# Ranking minibinder mutations against NADH-quinone oxidoreductase

Target, NADH-quinone oxidoreductase: MADRAMIDVLKEKLGSIINDISQPRKRRIYLSVDRENVQEAARVIFYDLGGRLCTASGIDTMPGVEIIYHFFIEHPDYEKIMVNLKTLAPKPDLITKSVGAVFKAAEWIEREIAEMFGVTFEGHPDPRKLLLADDWPEGLYPLRSDYPQKDVEGFEPQDVDEPHPDATHLL

Starting binder: SDDPNEYYIDIDIKVKLFRDDDGNIMAAVTGVFRPSPAVPEEVANKFKYGVIDDTVDATMELIDKLQN

Modelled complex:
Amino acid sequence: MADRAMIDVLKEKLGSIINDISQPRKRRIYLSVDRENVQEAARVIFYDLGGRLCTASGIDTMPGVEIIYHFFIEHPDYEKIMVNLKTLAPKPDLITKSVGAVFKAAEWIEREIAEMFGVTFEGHPDPRKLLLADDWPEGLYPLRSDYPQKDVEGFEPQDVDEPHPDATHLL
Amino acid sequence: SDDPNEYYIDIDIKVKLFRDDDGNIMAAVTGVFRPSPAVPEEVANKFKYGVIDDTVDATMELIDKLQN
Repeated sequence: MADRAMIDVLKEKLGSIINDISQPRKRRIYLSVDRENVQEAARVIFYDLGGRLCTASGIDTMPGVEIIYHFFIEHPDYEKIMVNLKTLAPKPDLITKSVGAVFKAAEWIEREIAEMFGVTFEGHPDPRKLLLADDWPEGLYPLRSDYPQKDVEGFEPQDVDEPHPDATHLL
Repeated sequence: SDDPNEYYIDIDIKVKLFRDDDGNIMAAVTGVFRPSPAVPEEVANKFKYGVIDDTVDATMELIDKLQN
């Protein structure tokens, strides 16, 4: 049995870098950090708290692309709960720090988000390294720091307690 | 939109499933939400997070089924 609420654990371990933290649902905690702090937050959640990265989300918002890393805490000493780590890659540059540099599970997800939104994840362990490690027949990856860049260019609800079939299609 | 009184939110959501090197099924959920001018920002924001939360829940259920 966990002796302490996870929200209190998070405040203790990450309080100095948390911008906002809330528990809108019994089994869900949301915390936000500045992009400069996302790697430290992710390190604590993944390694110290035993959070497994289940999925990640990318949301286009007015100030930028919001990235949410959804962790499930599996450590026997802690409350088993979803911890959702949020950070912003602000417009116009859409740059944040790579969580993939902290642990491998985030590498693939970050590539997907980058593809969709054009977010740059600083420090990402070279996506081409996975592709070049023998399961990719050949090719040059223009995103490597050592090679010519091809396209480093600029570009550009929720929450409800109940599902809204109409809400998803208010289209 | 041509009609400034039109009340809608355009949504593009992509859920991509992939298998990592350990055989675990992972997902990336991306959403683009384009509210019409008539939609207040607060309403749009509440909607965005709700939809993403629900999509993540549904995605986690799908992953469970695929692993069984």

All structures here are computer models, and all binding effects are predicted from them rather than measured.

## V29I and D54I

Together, V29I and D54I are expected to strengthen the complex greatly relative to the starting binder. Position 29, on the binder's second strand, keeps its backbone hydrogen bonds to target A56 and G58, and the larger isoleucine now also rests against target S57. On the binder's helix, D54 grazes target R25, whereas I54 has no steady partner.

The pose shifts too, adding salt bridges from binder K48 and D53 to target E66 and R25, respectively. Better strand packing is a plausible cause, though this candidate cannot separate the mutations. It becomes the parent, the design that subsequent mutations build on.

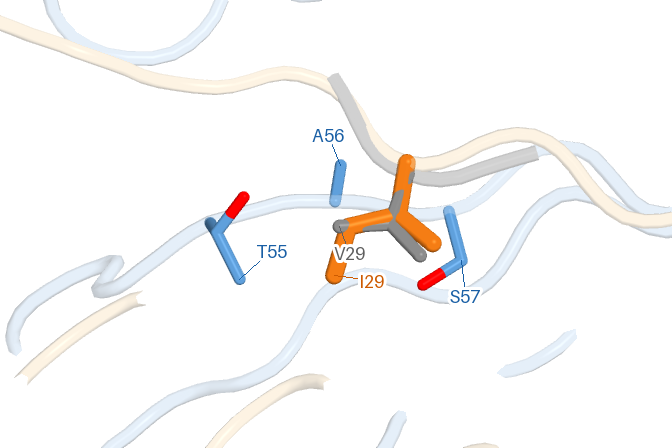
V29I beside target T55, A56 and S57, with the old binder overlaid on the new pose (old side chain gray, new orange, target residues blue). The close-ups each come from a single predicted structure, whose polar contacts are dashed; the description keeps to bonds found in a majority of the models.

## D57N and L62M

The predicted effect of D57N with L62M on binding is strongly negative. In the parent's helix, D57 forms a salt bridge with target R28, while L62 makes no lasting contact. Losing that charge pair may be responsible, but the candidate cannot be placed reliably on the target, so its contacts are unknown. The parent stays.

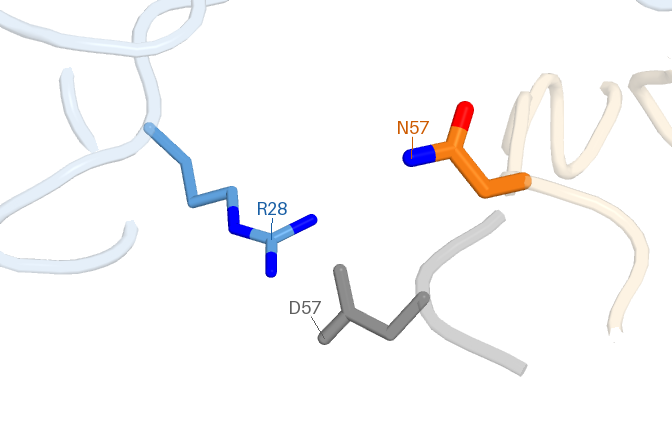
D57N near target R28, with the candidate overlaid on the parent's pose.

## A27P

A27P in the binder is expected to lower affinity sharply. A27, on the second strand, hydrogen-bonds through its backbone to target T55. Proline only brushes target C54 and T55, and the pose moves. With no amide hydrogen and a constrained backbone, proline probably suits this strand edge poorly. It is dropped.

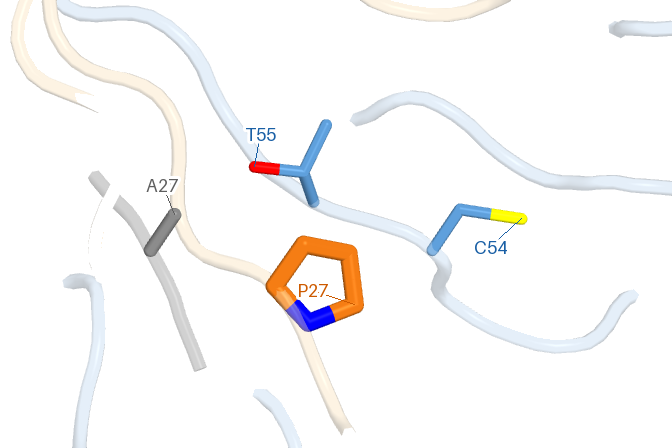
A27P beside target C54 and T55.

## F18N and K65R

Bearing F18N and K65R, the binder is predicted to bind far less strongly. F18, on the first strand, lies against W108, I109 and E112 of a target helix. The small, polar asparagine keeps only W108, and the binder shifts. Binder helix position 65 has no steady contact as either residue, so lost aromatic packing is the likelier cause. Neither mutation is kept.

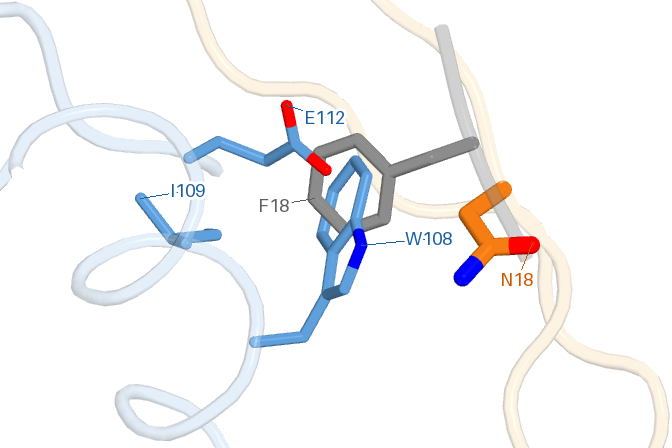
F18N against target W108, I109 and E112.

## R19M and D57E

R19M with D57E is expected to weaken the complex greatly. On the binder's first strand, methionine loses R19's glancing contact with target W108. On its helix, E57 pairs with target R25 instead of R28, and the pose changes. Keeping the charge may not be enough when the acid's reach changes, although R19M could also contribute. Both are discarded.

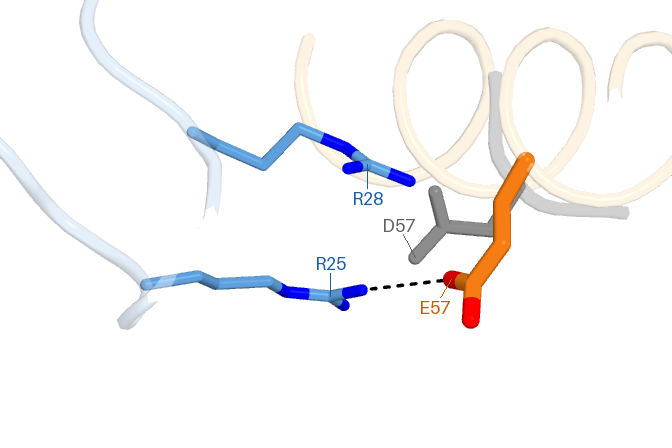
D57E with target R25 and R28.

## D22N

The computed effect of D22N on binding is roughly neutral. Neither residue at this binder loop position holds a steady target contact in this comparison, which may explain why removing the charge matters little. The parent keeps D22.

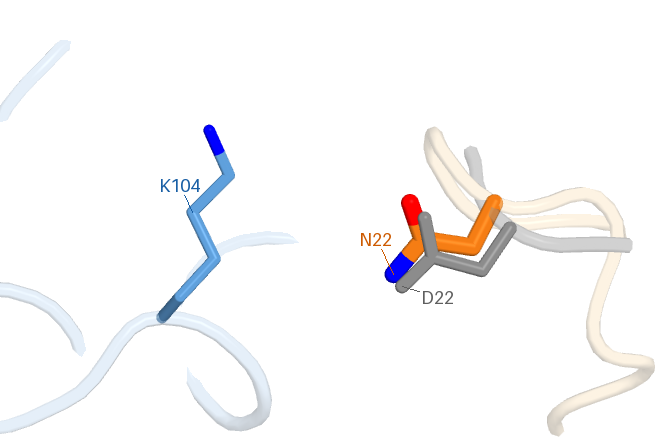
D22N near target K104.

## G31A

G31A in the binder is expected to raise affinity. This second-strand position hydrogen-bonds to the backbones of target G58 and D60 both before and after. Nearby, binder A28 and T30 gain packing on target I109 and I113, respectively, though binder K16 loses a salt bridge to target E115. Alanine is less flexible than glycine and may steady the paired strand. This is the new parent.

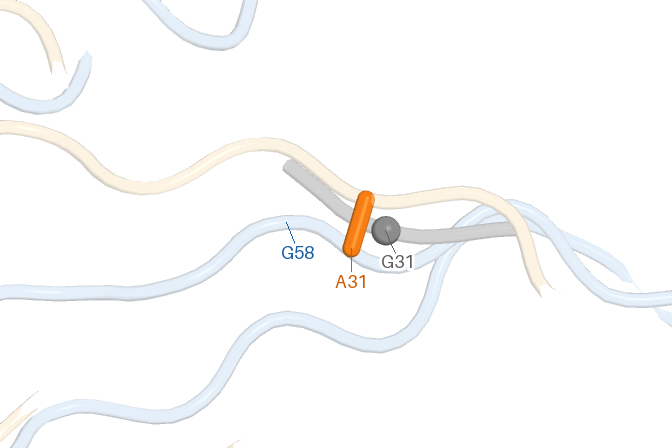
G31A beside target G58.

## T30F

Bearing T30F, the binder is predicted to bind more strongly. T30, on the second strand, already touches target I113, M116 and F117. Phenylalanine keeps these and reaches target E112, plausibly filling this largely hydrophobic helical surface better.

Binder A31 now packs against target I59, while binder F33 gains a backbone hydrogen bond with target D60 and contact with T61. Although binder D21 loses its salt bridge to target K104, the candidate becomes the parent.

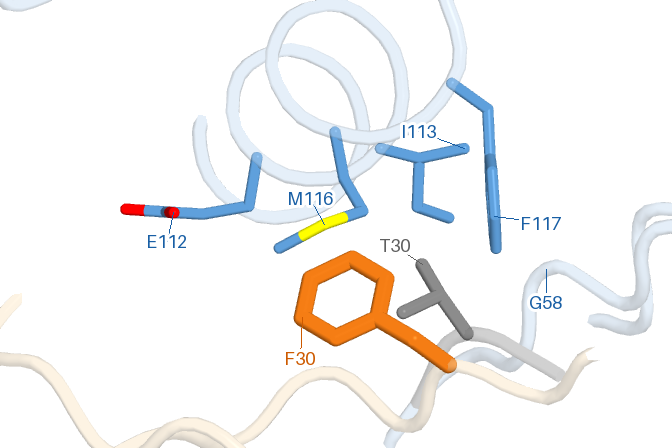
T30F among target G58, E112, I113, M116 and F117, with the old binder overlaid on the new pose.

## I54D

The reversion I54D is expected to leave the complex about as stable. Aspartate on the binder's helix makes a salt bridge to target R25 where isoleucine has no steady contact, perhaps with the cost of shedding water offsetting the attraction. This indifference suggests that V29I drives the first candidate's gain. I54 stays.

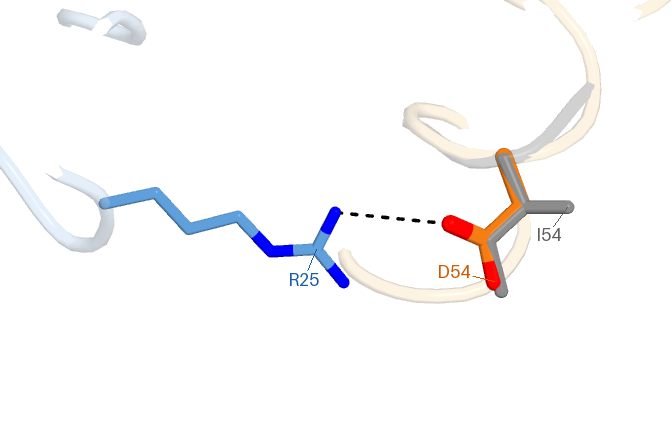
I54D near target R25, with the old binder overlaid on the new pose.

## A31S

The predicted effect of A31S on binding is strongly negative. Serine preserves the strand's backbone bonds to target G58 and D60 but loses alanine's packing on I59. Binder F33 also trades target D60 and T61 for I59. A hydroxyl seems poorly suited beside this hydrophobic side chain, and A31 is retained.

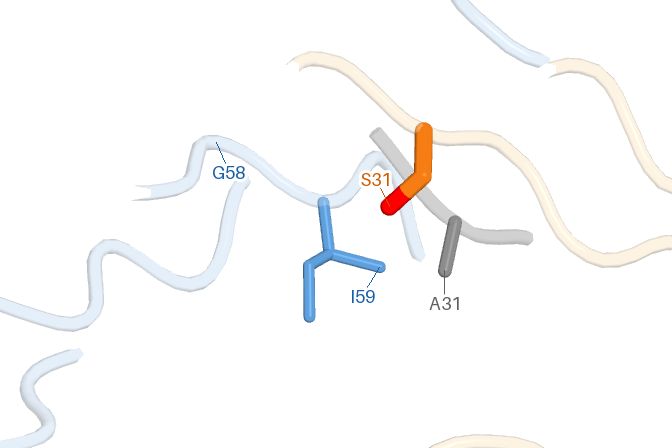
A31S beside target G58 and I59.

## M60I

M60I in the binder is expected to leave affinity essentially intact. Methionine on the helix touches target C54 and T55, while the shorter, branched isoleucine touches only C54. Either hydrophobic residue appears adequate, and the parent keeps M60.

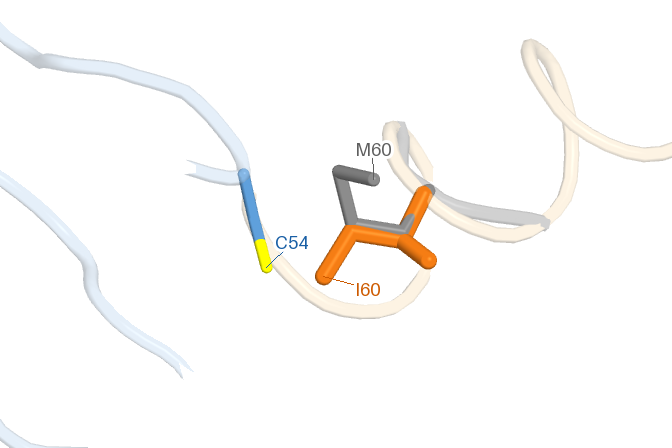
M60I beside target C54, with the old binder overlaid on the new pose.

## F18R and F30W

Bearing F18R and F30W, the binder is predicted to bind far less strongly. R18, on the first strand, keeps target W108 but loses I109 and E112. W30, on the second, reaches target L143 but gives up I113, and binder F33 loses its backbone bond to target D60. Added charge at one site and excess bulk at the other could both disturb packing. Neither is carried forward.

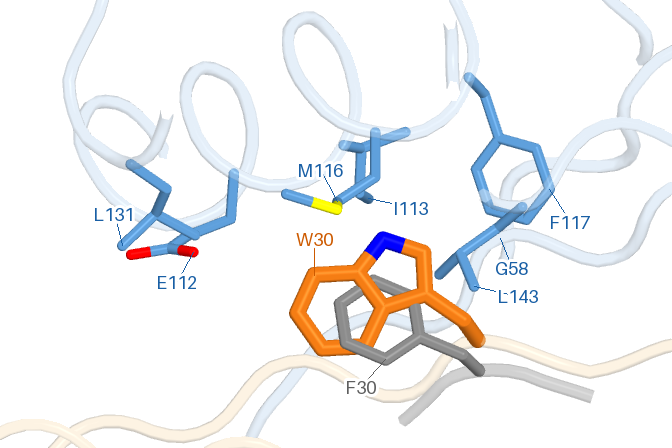
F30W among target G58, E112, I113, M116, F117, L131 and L143, with the old binder overlaid on the new pose.

## I29S and G50L

I29S with G50L is expected to weaken the complex. Binder S29 retains both the strand pairing and the contact with target S57, and L50 on the helix leans on target R25, which glycine hardly reaches. These local contacts do not explain the decline. Farther along the strand, binder A31 loses target I59 and binder F33 loses target D60 and T61, which may matter more. The parent stands.

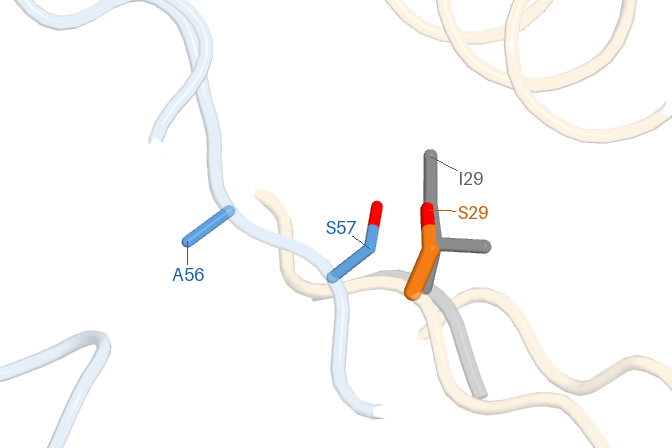
I29S beside target A56 and S57, with the old binder overlaid on the new pose.

## F18K

The modelled effect of F18K on binding is negative. Like asparagine and arginine at this first-strand position, lysine touches target W108 but not I109 or E112. As a lone mutation, it gives the clearest evidence that this helix prefers a broad nonpolar ring to a flexible charged chain. F18 stays.

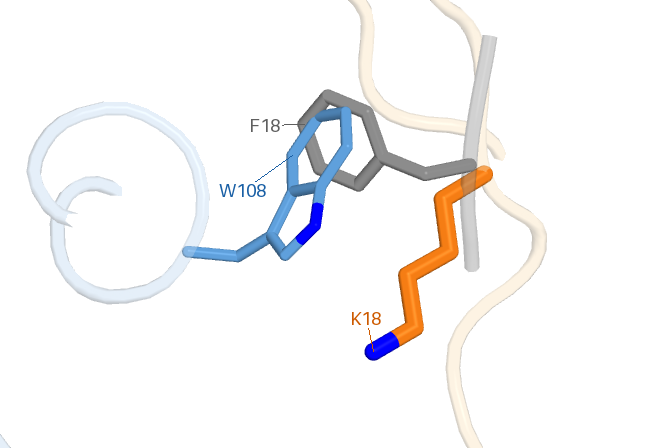
F18K against target W108.

## K16R and I52R

K16R and I52R in the binder are expected to lower affinity sharply. In the parent, first-strand K16 forms a salt bridge with target E112, and helix residue I52 sits against target I59. The candidate yields no trustworthy pose. Since K16R preserves charge, forcing arginine into the hydrophobic contact at 52 is the more likely problem, though neither is tested alone. Both are dropped.

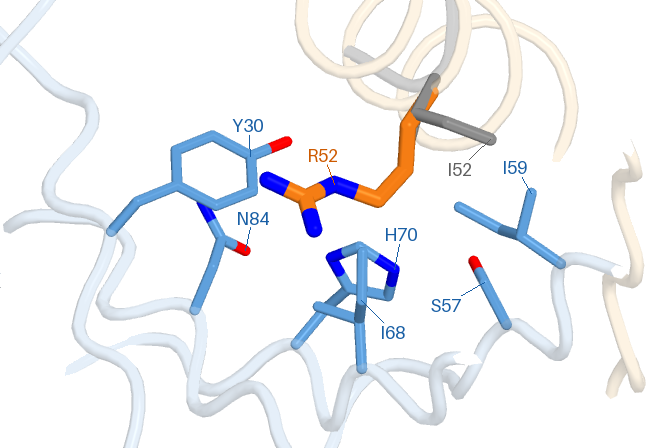
I52R among target Y30, S57, I59, I68, H70 and N84, with the candidate overlaid on the parent's pose.

## D21L

Bearing D21L, the binder is predicted to bind less strongly. Both residues touch target W108 from the binder's loop, and the only contact lost is between binder F33 and target T61. The contacts offer little explanation, though aspartate may suit the loop's shape better. D21 is retained.

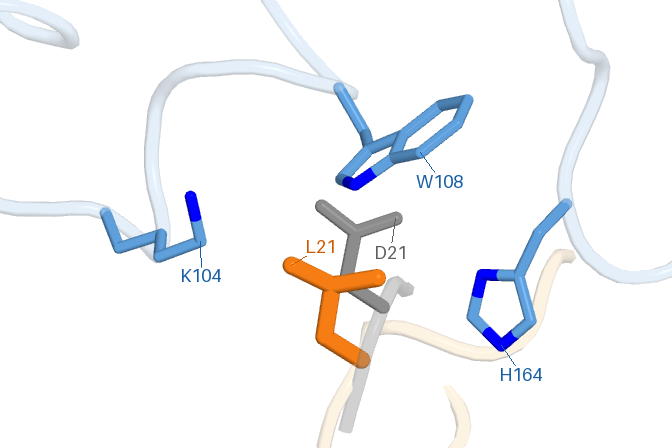
D21L near target K104, W108 and H164, with the old binder overlaid on the new pose.

## What the predictions favor

The best design overall is the T30F candidate, which carries V29I, T30F, G31A and D54I. Its interface is confidently modelled, and it is predicted to bind far better than the starting binder.

Final sequence: SDDPNEYYIDIDIKVKLFRDDDGNIMAAIFAVFRPSPAVPEEVANKFKYGVIDITVDATMELIDKLQN

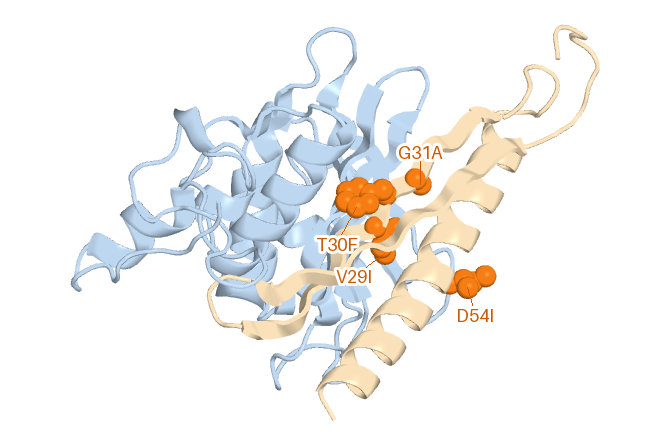
The final complex, with the target pale blue, the binder pale orange and the side chains changed by V29I, T30F, G31A and D54I as orange spheres.

The predictions favor a binder strand that pairs with the target backbone at A56, G58 and D60 and adds well-sized nonpolar side chains: isoleucine at binder position 29 and alanine at 31. Phenylalanines at binder positions 18 and 30 cover the target's helical surface from W108 to F117, with binder K16 pairing with target E112.

On the binder's helix, the models appear to favor hydrophobic I52 against target I59 and D57 opposite target R28, though that evidence comes from paired mutations. Binder positions 22, 54 and 60 tolerate the alternatives tried.

The predictions argue against proline at binder position 27, serine at 31, polar or charged residues at 18, and leucine at 21. Tryptophan at 30, arginine at 52 and serine at 29 are also suspect, but each appears only alongside another mutation.